The target is the endoribonuclease Nob1.

Target sequence: MLDFDIRCEAQERVLVLDTAAFLAGLQLHIYGHRLVTVPRVIEEVKDEASVRGLEMALTVNRVEVVEPKKEYREQARSIAKDVGSLTKLSETDLDVLALALQLRDVGCRVVVVTDDYSLQNTVALIGIEFQPVKSTGIKRPRLFRKSLNTS

Starting minibinder sequence: NYEENLYVSRLIIGIIFLKRMKEKGIKDKKEIEKRARYGETDAEKVTNPELREKFIKLKEEYEELLKEN

Every structure and outcome here comes from computational prediction, and none has been measured.

## Mutant 1: I16→K

Replacing the binder's I16 with lysine greatly weakens predicted affinity for the target. On helix 1, I16 nestles against the target's P39, I42 and E43, whereas the mutant has no reliable bound position. Burying a charge in this largely hydrophobic patch is probably too costly.

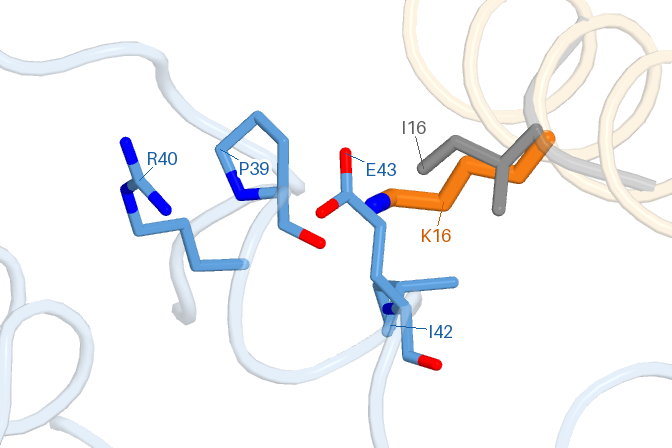
I16→K laid onto the earlier design's pose, with the old side chain gray, the new one orange, and target residues P39, R40, I42 and E43 blue. The close-ups each come from a single predicted structure, whose polar contacts are dashed; the discussion ignores those that don't recur across predictions.

## Mutant 2: V8→K

Against the starting design, V8→K is predicted to be far better, and it becomes the incumbent. The helix 1 valine touches the target's L2 and F4. Lysine still lies against F4 and adds a hydrogen bond to the target's D3 backbone, while binder residues N5 and I12 gain contacts nearby. A greasy stem with a polar tip seems well suited to this target loop.

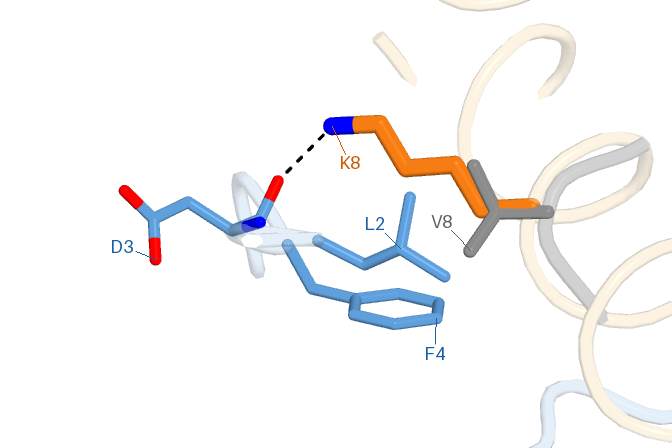
V8→K beside target residues L2, D3 and F4.

## Mutant 3: R35→Y

R35→Y sharply weakens modelled binding. The helix 2 arginine forms a salt bridge with the target's E55. Tyrosine finds no lasting partner, and the binder sits differently. The lost bridge need not be the cause, since a bulky, rigid ring may itself be hard to accommodate here.

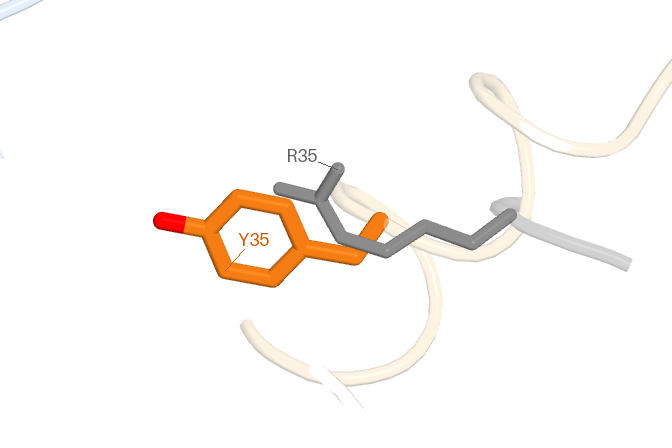
R35→Y with the old binder laid onto the new pose and no target residue near enough to draw.

## Mutant 4: S9→A

Compared with the incumbent, S9→A is expected to bind much more weakly. This helix 1 serine rests against the target's E64 and V65 and hydrogen-bonds to the V65 backbone. Alanine removes only the hydroxyl, yet no convincing complex remains, suggesting that this bond anchors the helix to the target strand.

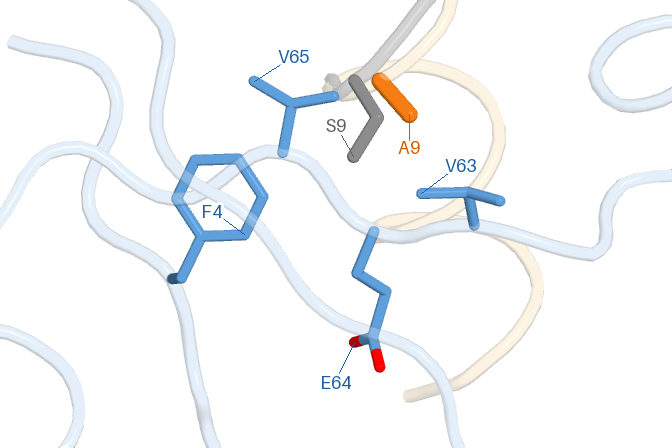
S9→A laid onto the earlier pose, near target residues F4, V63, E64 and V65.

## Mutant 5: R20→V

R20→V lowers computed affinity for the target. From helix 1, arginine hydrogen-bonds to the backbone of the target's I42, E43 and V45 and leans on K46. Valine instead meets the target's P39, R40 and E43 in an altered pose, probably because it has neither the reach nor the donors to hold that helix end.

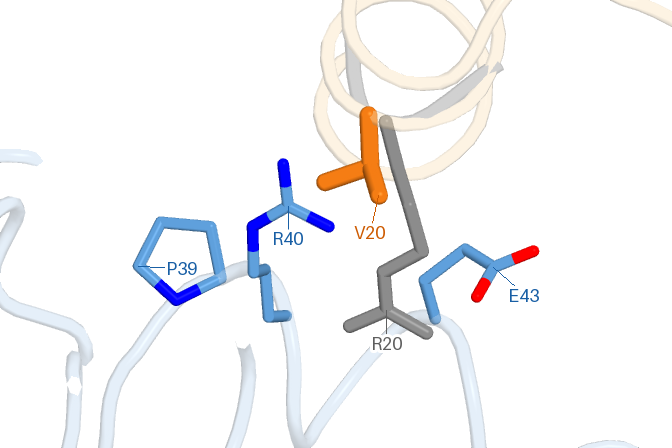
R20→V with the old binder laid onto the new pose, near target residues P39, R40 and E43.

## Mutant 6: R20→M and K54→I

Together, R20→M on helix 1 and K54→I on helix 3 are predicted to be far worse than the incumbent. The binder can no longer be placed with confidence. Methionine cannot reproduce arginine's bonds to the target backbone, a plausible cause, but K54 also touches the target's L2, so either replacement could contribute.

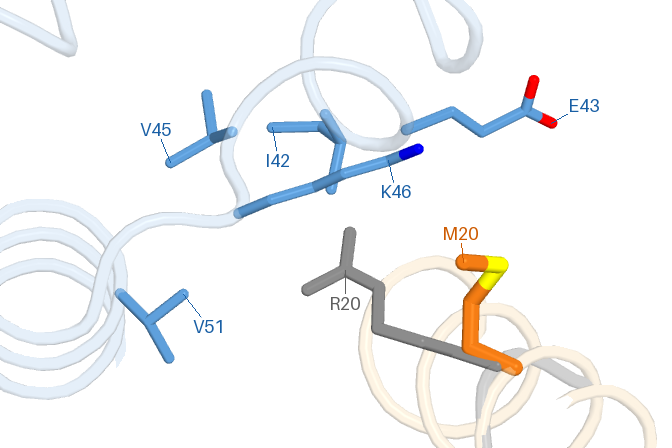
R20→M laid onto the earlier pose, among target residues I42, E43, V45, K46 and V51.

## Mutant 7: R10→K and R35→E

Combining R10→K and R35→E has essentially no effect on predicted binding, so the incumbent stays. On helix 1, position 10 trades a hydrogen bond to the target's L58 backbone for packing against that residue. Position 35 swaps its salt bridge with the target's E55 for a like-charge encounter. The contacts do not explain this tolerance, but the bridge appears dispensable here.

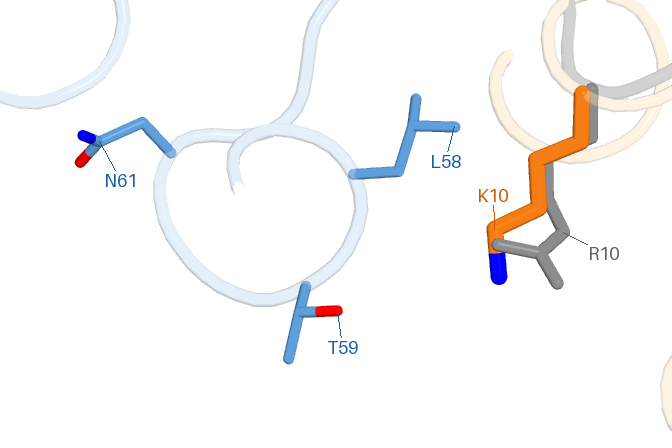
R10→K near target residues L58, T59 and N61.

## Mutant 8: S9→V and I12→Y

With S9→V and I12→Y on helix 1, modelled binding is far weaker than the incumbent's. Serine bonds to the target's V65 backbone, and isoleucine fits among the target's L2, F4, P39 and V65. The mutant yields no dependable pose, which could reflect the missing hydroxyl, crowding by larger side chains, or both.

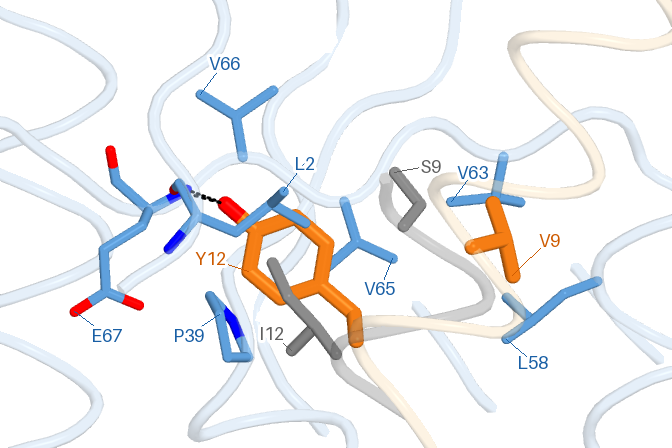
S9→V and I12→Y with target residues including L2, P39, V63 and V65.

## Mutant 9: F17→L and R20→L

The helix 1 pair F17→L and R20→L greatly reduces expected affinity. The binder shifts, with position 17 moving from the target's V51 to E43 and position 20 giving up its backbone bonds to lie against the target's P39, R40 and E43. The resemblance to R20→V suggests that losing arginine matters, though F17's share is unresolved.

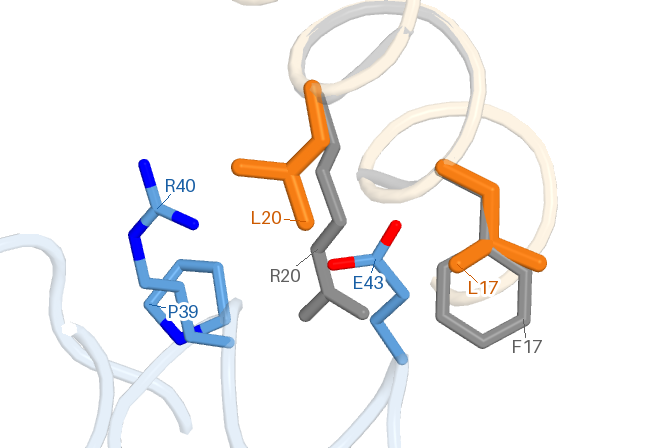
F17→L and R20→L with the old binder laid onto the new pose, near target residues P39, R40 and E43.

## Mutant 10: I13→V and K34→R

I13→V with K34→R is predicted to be better than the incumbent, and both carry forward. On helix 1, the smaller valine keeps the target's I42 and L58 but lets go of V65. On helix 2, arginine preserves lysine's salt bridge to the target's E55. The binder's R10 also gains packing against L58. The fit may be snugger, but neither replacement can be credited alone.

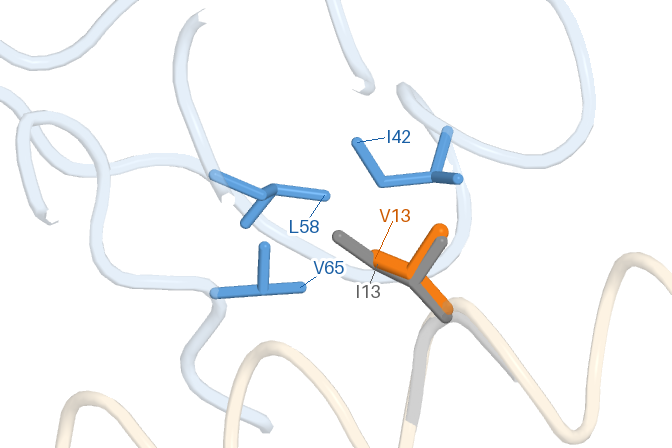
I13→V beside target residues I42, L58 and V65.

## Mutant 11: R10→K

R10→K alone leaves computed binding about the same and is not kept. Lysine loses arginine's packing and backbone bond at the target's L58 but retains a hydrogen bond to N61, while the binder's K8 gains packing against the target's D3. Either long, positive side chain seems adequate here.

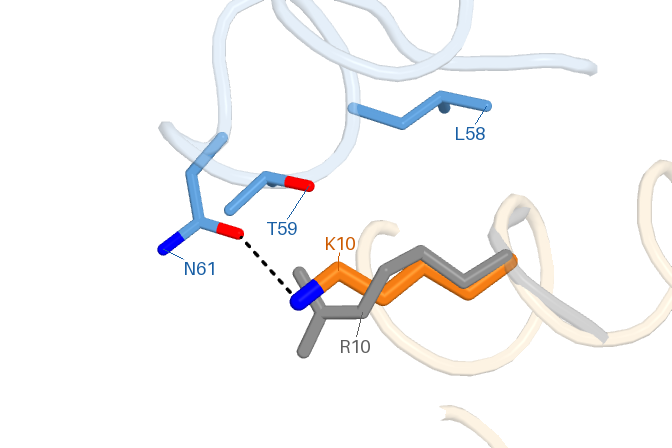
R10→K alongside target residues L58, T59 and N61.

## Mutant 12: Y2→R

Y2→R is roughly equivalent to the incumbent in predicted strength, so tyrosine stays. At the start of helix 1, its ring lies against the target's R34 and E64. Arginine makes salt bridges to the target's E12 and E64 but sits close to the positive charge of the target's R34, so attraction and repulsion may cancel.

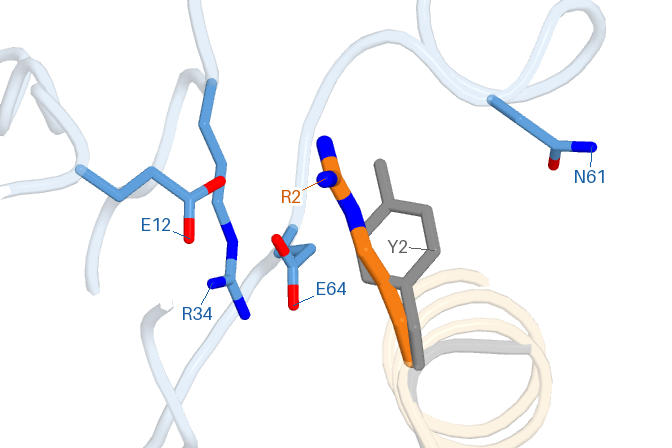
Y2→R among target residues E12, R34, N61 and E64.

## Mutant 13: I12→N

I12→N weakens modelled affinity for the target. This helix 1 position exchanges packing against the target's L2, F4, P39 and V65 for a hydrogen bond to the V65 backbone. Even with the binder's V13 now reaching V65, the polar bond apparently cannot repay the lost hydrophobic contact.

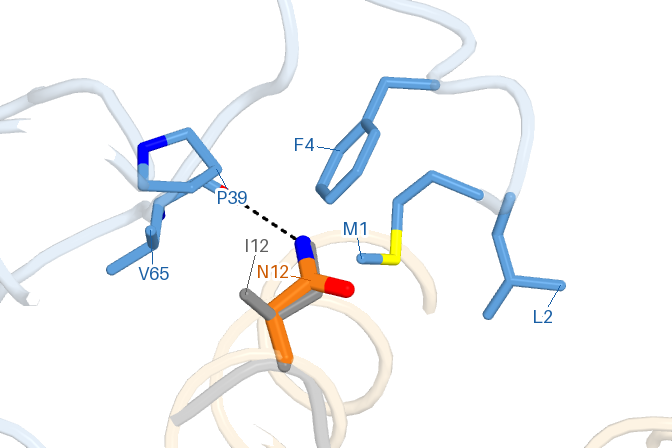
I12→N with target residues M1, L2, F4, P39 and V65.

## Mutant 14: N1→H and R10→A

Set against the incumbent, N1→H with R10→A is predicted to be worse. The binder's first residue goes from grazing the target's D5 to bonding with it through the binder backbone. Alanine, meanwhile, loses R10's hold on the target's L58 and N61. That loss may outweigh the gain, though the replacements are not tested separately.

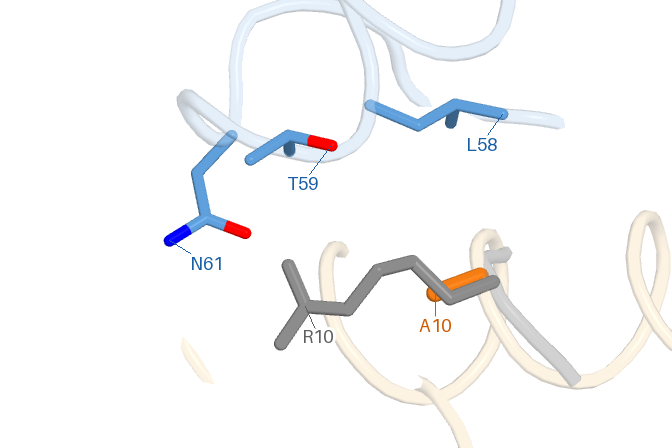
R10→A near target residues L58, T59 and N61.

## Mutant 15: N5→Y

N5→Y is expected to weaken binding. The helix 1 asparagine touches the target's F4 and hydrogen-bonds to its E64 and D5 backbone. Tyrosine offers only packing, against the target's I6 and E64, and binder residues R10, L11 and I12 lose contacts too. A compact polar side chain probably fits this spot better.

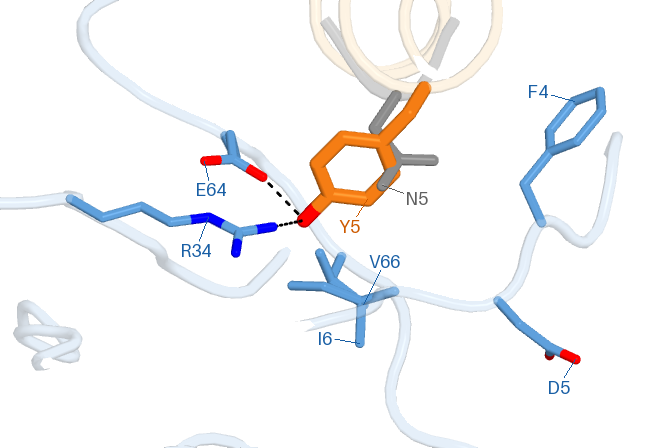
N5→Y with target residues including F4, D5, I6 and E64.

## Mutant 16: R34→L

The binder replacement R34→L gives weaker computed binding than the incumbent. The salt bridge from helix 2 to the target's E55 disappears, and leucine makes no consistent contact in its place. The binder's R10 also loses its bond to the target's N61. Positive charge seems useful at position 34.

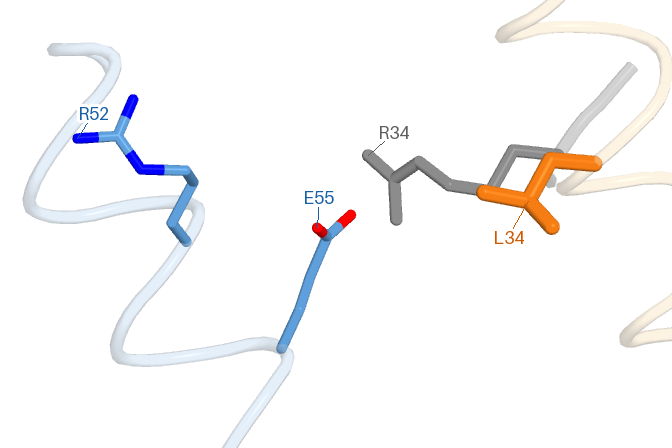
The binder's R34→L beside target residues R52 and E55.

## Mutant 17: R10→K and E31→M

R10→K with E31→M improves predicted affinity, and both are kept. Lysine stays in contact with the target's L58 and N61. On helix 2, E31 holds a negative charge near the target's E55, whereas methionine just brushes V51 and E55, and the binder's Y38 now settles against E55. Since R10→K alone changes little, the gain likely comes from E31→M relieving repulsion.

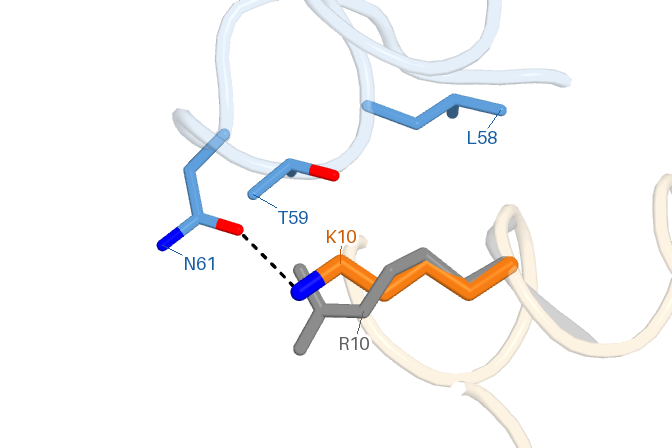
R10→K next to target residues L58, T59 and N61.

## What Nob1 wants from a binder

The best design carries V8→K, R10→K, I13→V, E31→M and K34→R. It is predicted to be far better than the start, with a confidently modelled interface.

Final sequence: NYEENLYKSKLIVGIIFLKRMKEKGIKDKKMIERRARYGETDAEKVTNPELREKFIKLKEEYEELLKEN

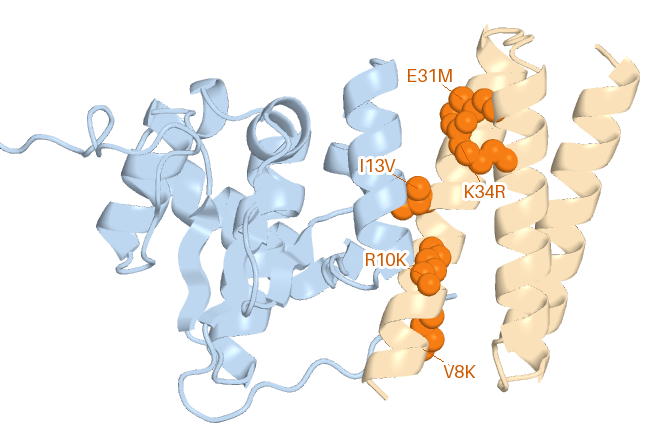
The final complex, with the target pale blue, the binder pale orange, and side chains that differ from the start as orange spheres.

The predictions favor a helix 1 that combines hydrophobic packing with hydrogen bonds to the target's backbone. Binder residues I12, V13 and I16 supply aliphatic side chains for the surface around the target's F4, P39, I42 and L58. The backbone bonds come from compact polar residues at binder positions 5 and 9, lysine at 8 and arginine at 20. Position 10 accepts lysine or arginine, and position 2 tyrosine or arginine.

On helix 2, facing the target's E55, the predictions favor a positive residue at 34 and neutral methionine over glutamate at 31. They disfavor tyrosine at binder positions 5 and 35, asparagine at 12, lysine at 16, and nonpolar replacements that strip S9 or R20 of their hydrogen bonds.